Minibinder mutants against a DUF6252 family protein

The target is a DUF6252 family protein from Aquimarina, possibly a single domain of it.

Target sequence: MKKFLLLFVIVSVLSSCSKDDDSSAISFGRATLKIGSVEKVFTQANSFNNGVLTLGNTEEEIAGLFFPIPTTFPITYDMDTEDIITGHYIIGGKRYNATNGILGIGKMGSLTITITAYSNSKISGTFEFIAISDDGEEIHVQQGVFDEIPDLDSIID

Starting binder sequence: DSNAELIIKRLKEMKDVLQDLEEKVKKKLKKRKKLSEKEKKSIEKFLRFLKDPSKTLERLIKKLKKR

Here is the predicted structure of the unmutated complex.
């Protein structure tokens, strides 16, 4: 019957766990955003120290956010926030940056980040930004969403 | 760990981005000799912020390489 097939699969467990070296595999979260009408999916998302978010995929695209460590939820950071926030997009080696700067110095593009939750060592939120390259080209990132992205500082340590 | 190698690659890219921003801010600071003391302190805070995440990323890269 069907139950015996499951037992045979389980019995194929050879001596693979003799050293305790698989205690915690590094896992990724998932995030999405839009550029124009095109949805971009990032299947390799990680959070660090509750203030760094990195988004990767298999197509050599990277998005990143830096923000103050949230103390309440939800919290929204924007261009009027006194603490520094940054947003980044890297594609084909070309870098686009957004930041509120400080006192108008170093300001680039526009950026809004909302952190909706942090629980169970995972962070959730939304974002949008207009980032600018060194040659002045803009990239408009809209409808950024990340949900329960693992915080690697809680795993690595 | 293959996931660790991917994360290291991305942390290195983000570190480079922070270093690029630091250099741009330093260039603007050199061009603006008429900064108030408050503005100067605010720029120093901004530069310290950029360096702190860069140091954190470097530490994480080293930890991931030893796994």
């Amino acid at each position: 019957m069907k139950k015996f097939l499951l037992l045979f699969v389980i019995v194929s467990v050879l001596s693979s766990c003799s050293k305790d070296d698989d205690s915690s595999a590094i896992s990724f979260g998932r995030a999405t955003l839009k550029i124009g009408s095109v949805e971009k999916v990032f299947t390799q998302a990680n959070s660090f120290n509750n203030g760094v978010l990195t988004l990767g995929n298999t197509e050599e695209e990277i998005a990143g956010l830096f923000f103050p460590i949230p103390t309440t939820f939800p919290i929204t950071y924007d261009m009027d926030t006194e603490d520094i926030i940054t947003g980044h997009y890297i594609i084909g080696g070309k870098r686009y940056n957004a930041t509120n700067g400080i006192l108008g110095i170093g300001k680039m593009g526009s950026l809004t980040i909302t952190i909706t939750a942090y629980s169970n060592s995972k962070i959730s939120g939304t974002f949008e930004f207009i980032a600018i390259s060194d040659d002045g080209e803009e990239i408009h990132v809209q409808q950024g969403v990340f949900d329960e992205i693992p915080d690697l500082d809680s795993i690595i340590d | 760990d293959s996931n660790a190698e991917l994360i290291i690659k991305r942390l290195k890219e983000m570190k480079d981005v922070l270093q690029d921003l630091e250099e741009k801010v330093k260039k603007k600071l050199k061009k603006r000799k008429k900064l108030s003391e408050k503005e100067k302190k605010s720029i120093e805070k901004f530069l310290r912020f950029l360096k702190d995440p860069s140091k954190t990323l470097e530490r994480l890269i080293k930890k991931l390489k030893k796994r």

All structures and binding effects described here are computed, with none measured.

1. Could you check whether the binder mutations L11->F + E13->A give the target a stronger partner than the template (the best design so far, here the starting binder)? Result: No, an equivalent one is predicted, so the template stays. In the binder's first helix, F11 keeps leucine's contact with target F48 and also reaches T54 and L152. A13 loses the salt bridge to target R95 and only grazes I62 and I90. A gain and a loss may cancel, or both may be small.

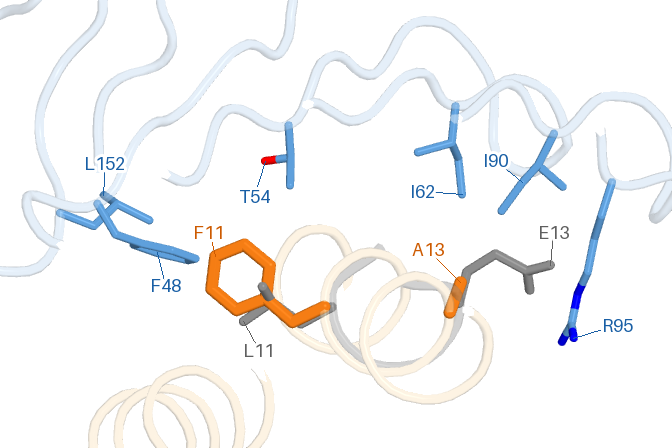
L11->F and E13->A near target F48, T54, L152, I62, I90 and R95, with old side chains gray, new ones orange and target residues blue. Throughout, dashed lines are the polar contacts of just the one model drawn; the text goes by what most predictions agree on, which may be fewer bonds.

2. Should D20->Y + R67->E be considered a gain-of-binding variant? Result: No, predicted binding is neutral, and the template stays. Y20 trades a salt bridge with target R95 for contact with N97 and a hydrogen bond to D134. At the binder's tail, E67 gives up arginine's hold on target I26 and the S24 backbone. The old contacts appear replaceable.

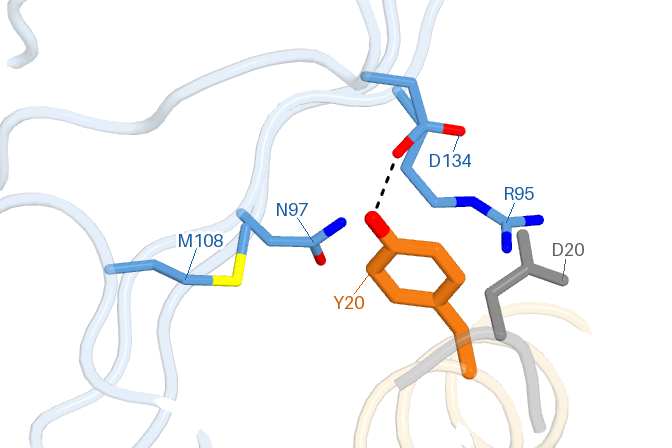
D20->Y near target R95, N97, M108 and D134.

3. Briefly: I7->V + E13->Q and binding? Result: No effect is predicted, and neither mutation is kept. The shorter V7 loses target I26 and N46 but still meets the hydrophobic F28, F48 and L152, which may be enough. Q13 retains only target I62, again suggesting that its bridge to R95 is dispensable.

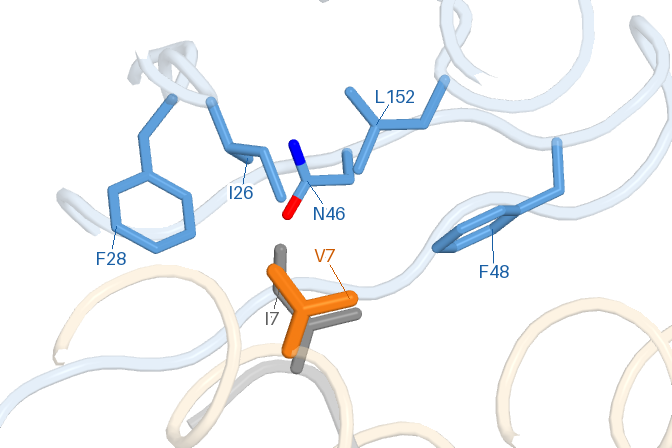
I7->V near target I26, F28, N46, F48 and L152.

4. Would the binder bind better or worse after L11->K + D20->Q? Result: Worse, by prediction, so the template stands. K11 still lies against target F48, but brings a charge to a spot that leucine filled with hydrocarbon. Q20 replaces the salt bridge to target R95 with a hydrogen bond. Since mutant 2 tolerates losing that bridge, the lysine is the likelier cause.

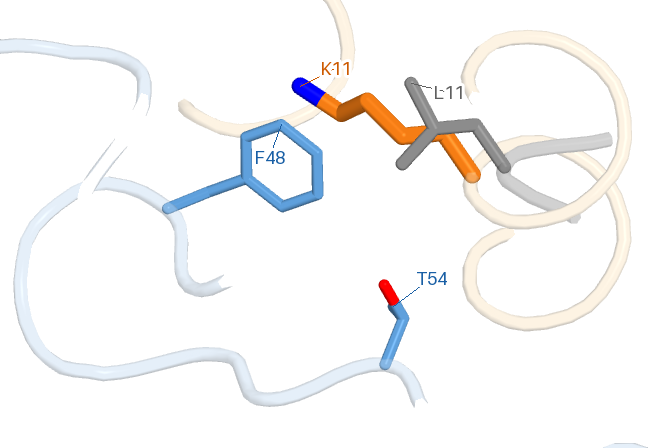
L11->K near target F48 and T54.

5. Does R10->N + M14->E give the target a stronger partner? Result: No, the modelled partner is equivalent, and the template is unchanged. Midway along the first helix, N10 is too short to keep arginine's hydrogen bonds to target Q44 and the N57 backbone. E14 leaves target G64 and F66, touches T54 and hydrogen-bonds to H88. That new bond might offset the losses.

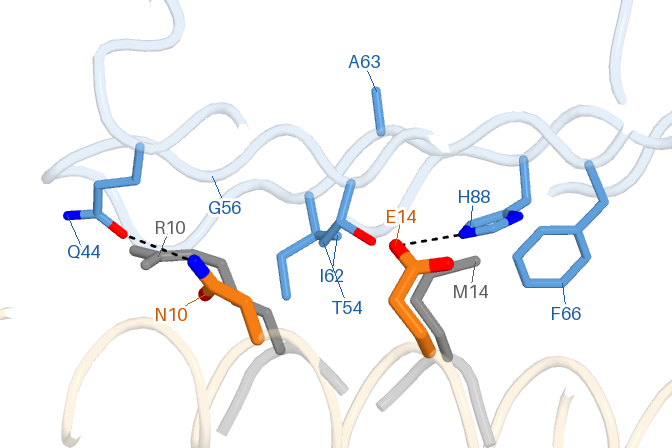
R10->N and M14->E near target Q44, T54, G56, I62, F66 and H88.

6. Is A4->L + D16->L a gain-of-binding variant? Result: No, it is predicted to lose binding and is dropped. L4 rests against target I26, which alanine only brushed, while L16 cannot form aspartate's salt bridge to target R95. Binder E13 and D20 lose their bridges to R95 too. Single bridges seem expendable, but leaving this arginine without an acidic partner may be costly.

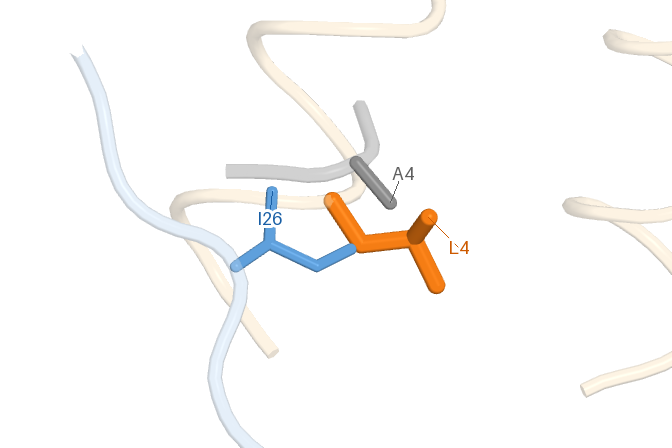
A4->L near target I26.

7. Briefly: R10->L + L57->M and binding? Result: No effect is expected, so the template remains. L10 keeps contact with target G56 and I62 while giving up arginine's hydrogen bonds. In the second helix, L57 hardly reaches target F66, and M57 has no lasting contact. This template apparently manages without R10.

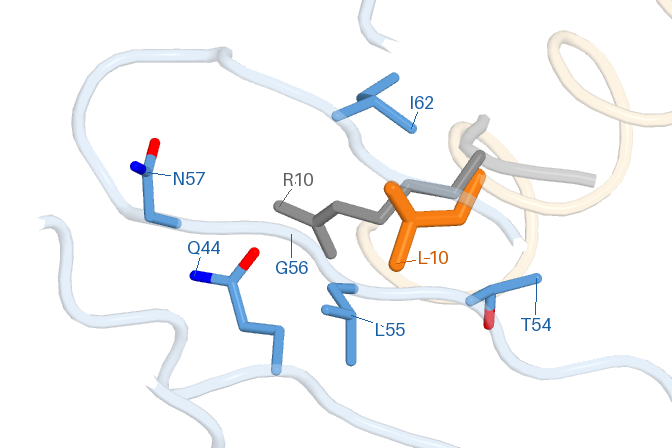
R10->L near target Q44, T54, G56, N57 and I62.

8. Would the binder bind better or worse after K45->R + F46->Q? Result: Far better, by prediction, and this mutant becomes the template. In the second helix, K45 bridged to target D83 and touched I102, whereas R45 bridges to both E82 and D83. F46 lay against target I84, G101 and I102. Q46 stays beside I102, meets D83 and hydrogen-bonds to the backbone of E82 and I84. This acidic loop, with backbone groups available, plausibly suits a positive charge and an amide, though the two mutations cannot be credited separately.

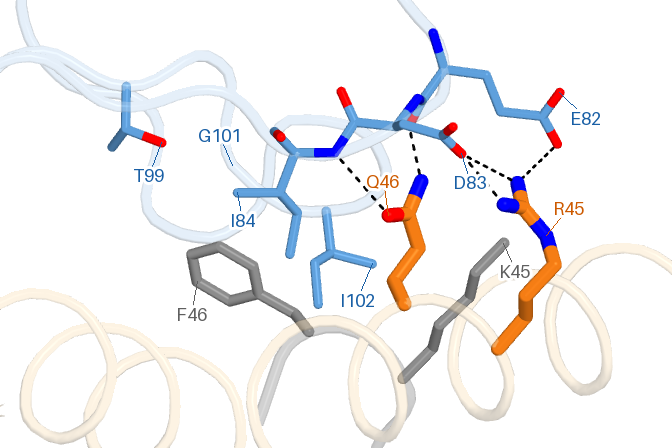
K45->R and F46->Q near target E82, D83, I84, G101 and I102.

9. Does L57->E + L60->M give the target a stronger partner? Result: Yes, a stronger one is predicted, and it becomes the template, carrying R45 and Q46 along. Farther down the second helix, M60 keeps leucine's contact with target F48 and exchanges I156 for L152 and D153. L57 only skimmed target V52, and E57 makes no stable contact. Flexible methionine may fit the hydrophobic patch better, while glutamate may suit a position facing solvent.

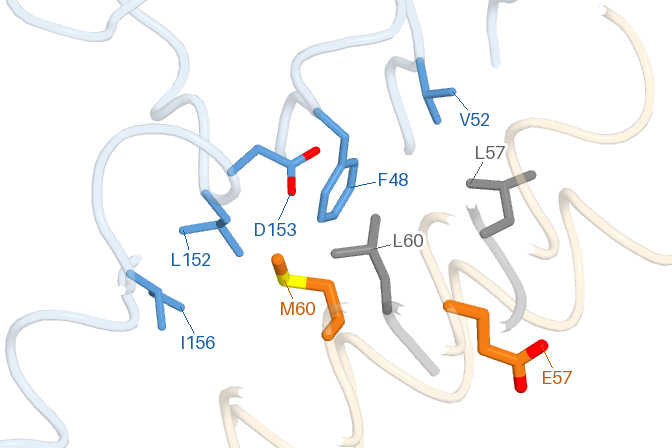
L57->E and L60->M near target F48, V52, L152, D153 and I156.

10. Should N3->Y + R10->K be considered a gain-of-binding variant? Result: No, it loses predicted binding, and the template holds. Y3 still touches target F28 but lacks asparagine's hydrogen bond to the I26 backbone. In this template, R10 bridges to target E60 and bonds to Q44. K10 loses the bridge and bonds instead to target N46 and the Q44 backbone. Either lost interaction could matter.

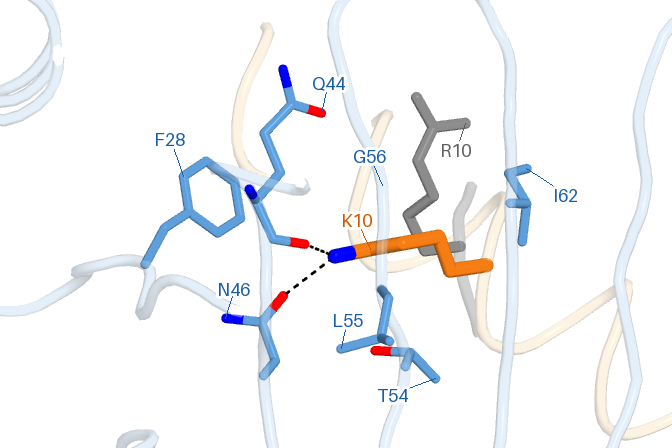
R10->K near target Q44, N46, T54, L55 and I62.

11. Briefly: R45->M + K63->R and binding? Result: It greatly impairs predicted binding and is discarded. Uncharged M45 loses the salt bridge to target D83 and finds no steady replacement, and neighbouring binder Q46 also leaves D83. R63 largely preserves lysine's role, bridging to target D153 and bonding to the backbone around I156. This points to the lost charge at 45, although that mutation is not tested alone.

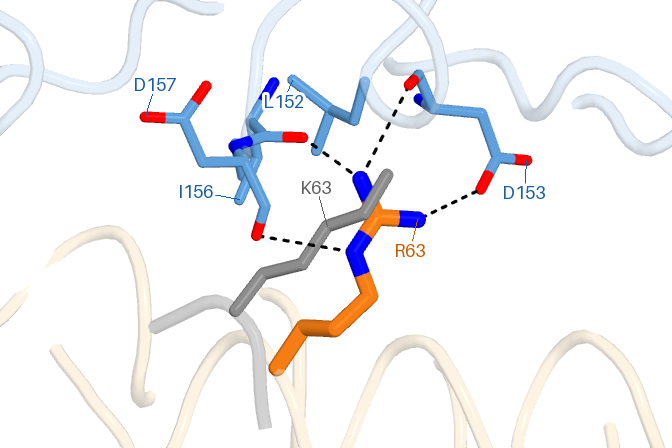
K63->R near target L152, D153, I156 and D157.

12. Would the binder bind better or worse after N3->Q + L50->E? Result: Worse, apparently, in the prediction, so the template stays. The longer Q3 keeps target F28 but, like Y3, misses the I26 backbone. L50 lay against target F66 and I84, and E50 holds neither, probably because a carboxylate is ill-suited to that hydrophobic surface.

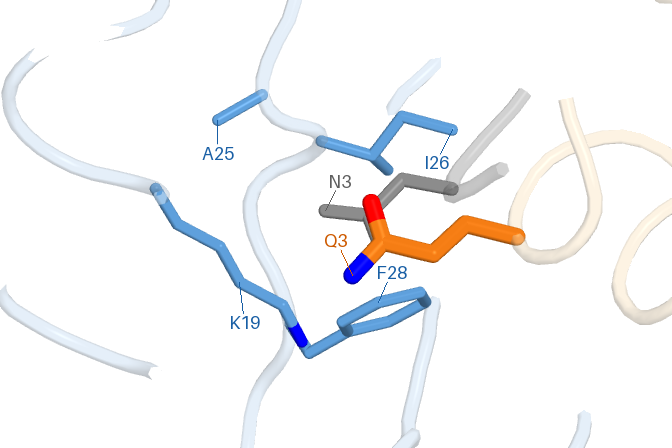
N3->Q near target K19, A25, I26 and F28.

13. Does R32->D + Q46->F give the target a stronger partner? Result: No, a weaker one is predicted, and the template is retained. In the loop between the binder's helices, D32 loses arginine's contact with target I105. The restored F46 touches target F66, I84 and I102 but cannot reproduce glutamine's hydrogen bond to the I84 backbone, and the binder shifts position. This fits a role for Q46 in mutant 8, though D32 may share the blame.

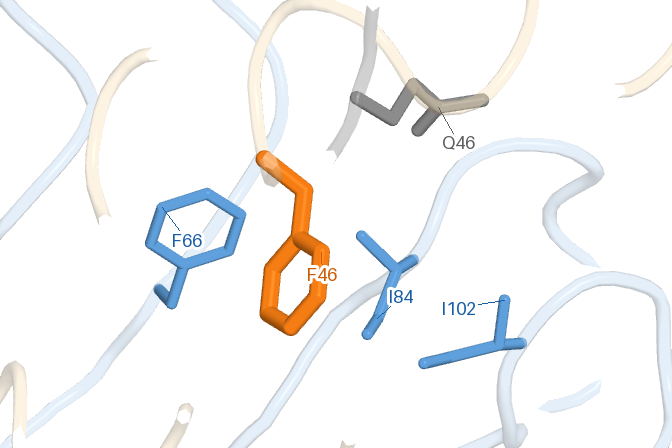
Q46->F near target F66, I84 and I102, with the old binder laid onto the new pose.

14. Is R10->L + L64->P a gain-of-binding variant? Result: No, it loses binding in the model and is set aside. L10 stays against target T54, G56 and I62 but loses the polar links to Q44 and E60. P64 loses leucine's contact with target I26, and the binder settles differently. Proline may disrupt the end of the second helix. L10 is tolerated in mutant 7, but on an earlier template, so it may also contribute here.

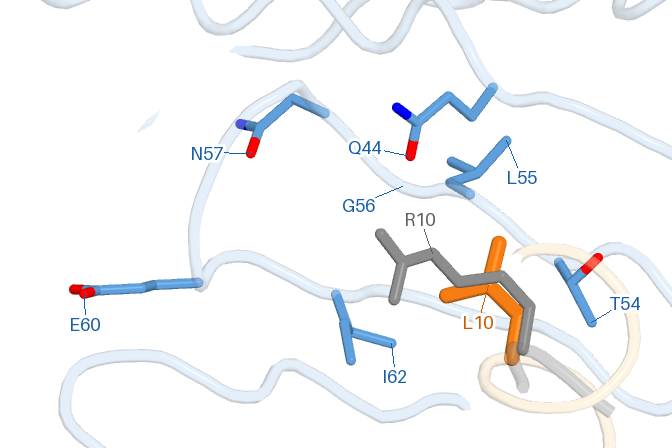
R10->L near target Q44, T54, G56, E60 and I62.

15. Briefly: L21->K + V25->Y and binding? Result: It impairs computed binding, and neither mutation is kept. Late in the first helix, K21 leaves target T99 for T86 and a hydrogen bond to N97. Y25 spreads from valine's contact with target I102 to I84, G101, I105 and G106, while binder L29 loses I105. The broader contacts do not readily explain the decline, though crowding is possible.

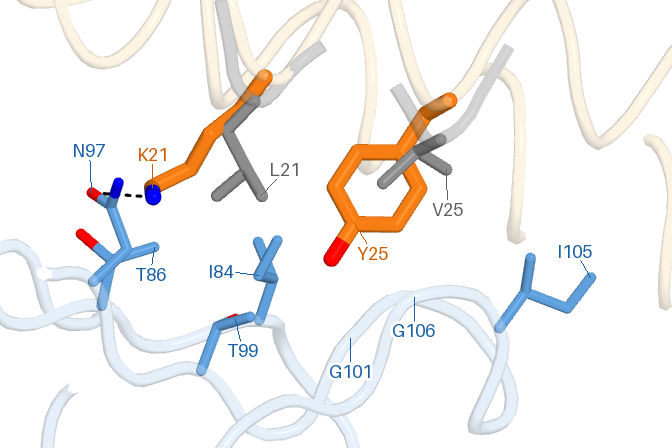
L21->K and V25->Y near target I84, T86, N97, T99, G101 and I105.

16. Would the binder bind better or worse after R10->Q + V25->G? Result: Worse is the prediction, so the template stands. Q10 hydrogen-bonds to target N46, T54 and the Q44 backbone but loses the bridge to E60. G25 nearly loses touch with target I102, and glycine tends to loosen helices. Together with mutant 15, this suggests that position 25 may prefer a modest hydrophobic side chain.

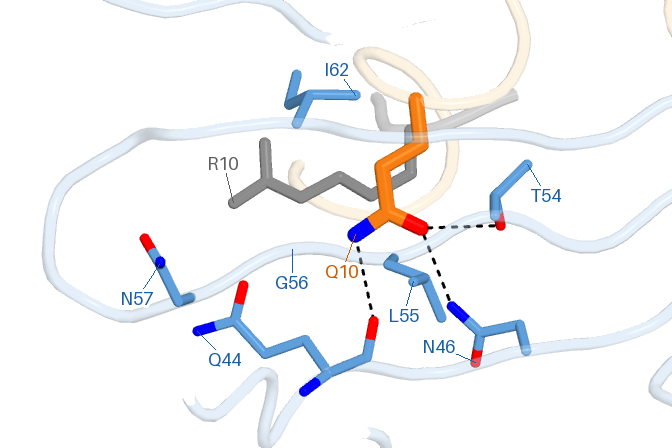
R10->Q near target Q44, N46, T54, G56 and I62.

17. Does L6->E + L11->F give the target a stronger partner? Result: No, a weaker one is expected, and the template stays. E6 loses leucine's contact with target F28. F11 keeps target F48 and adds V52, while binder T56 loses F48 and M60 loses L152. As F11 is tolerated in mutant 1, the charge beside F28 is the likelier cause, though F11 could fit this template less well.

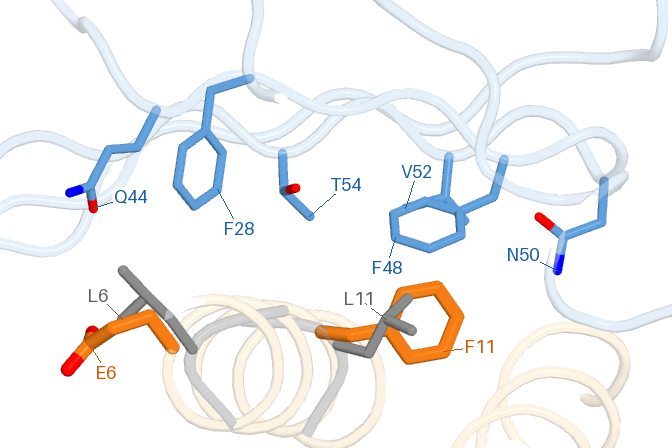
L6->E and L11->F near target F28, F48, V52 and T54.

The best design overall is mutant 9, carrying K45->R + F46->Q + L57->E + L60->M. Its interface is confidently modelled, and it is predicted to bind far better than the starting binder.

Final binder sequence: DSNAELIIKRLKEMKDVLQDLEEKVKKKLKKRKKLSEKEKKSIERQLRFLKDPSKTEERMIKKLKKR

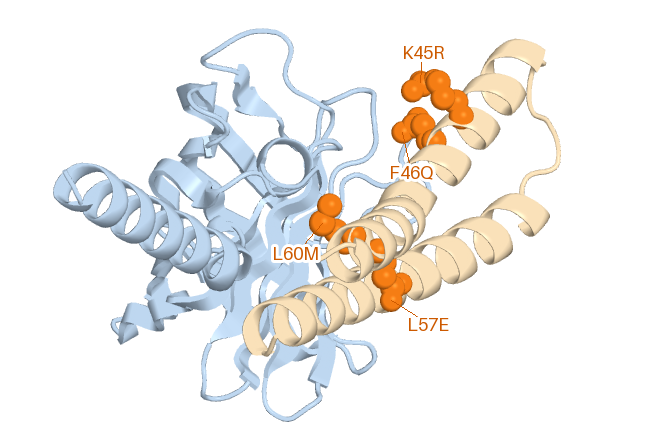
The final complex, with the target pale blue, the binder pale orange and side chains that differ from the start as orange spheres.

What does this target want from a binder? Because mutations come in pairs, each preference is an inference. The predictions most clearly favor a positive charge at binder position 45, facing target D83, beside a glutamine at 46 that bonds to the I84 backbone. They also favor hydrophobic side chains at binder 6 and 7 against target F28, at 11 and 60 against F48, at 50 against F66 and I84, and, in modest size, at 25 against I102. Methionine at 60 does well alongside glutamate at 57.

On the polar side, the predictions favor asparagine at binder 3 for the target I26 backbone and at least one acidic partner for target R95. Arginine at 10 is worth retaining where it bridges to target E60, although the starting binder tolerates its loss. They disfavor charges at 6, 11 or 50, removal of the charge at 45, and glycine or proline in the helices. Extra contacts alone do not ensure better predicted binding.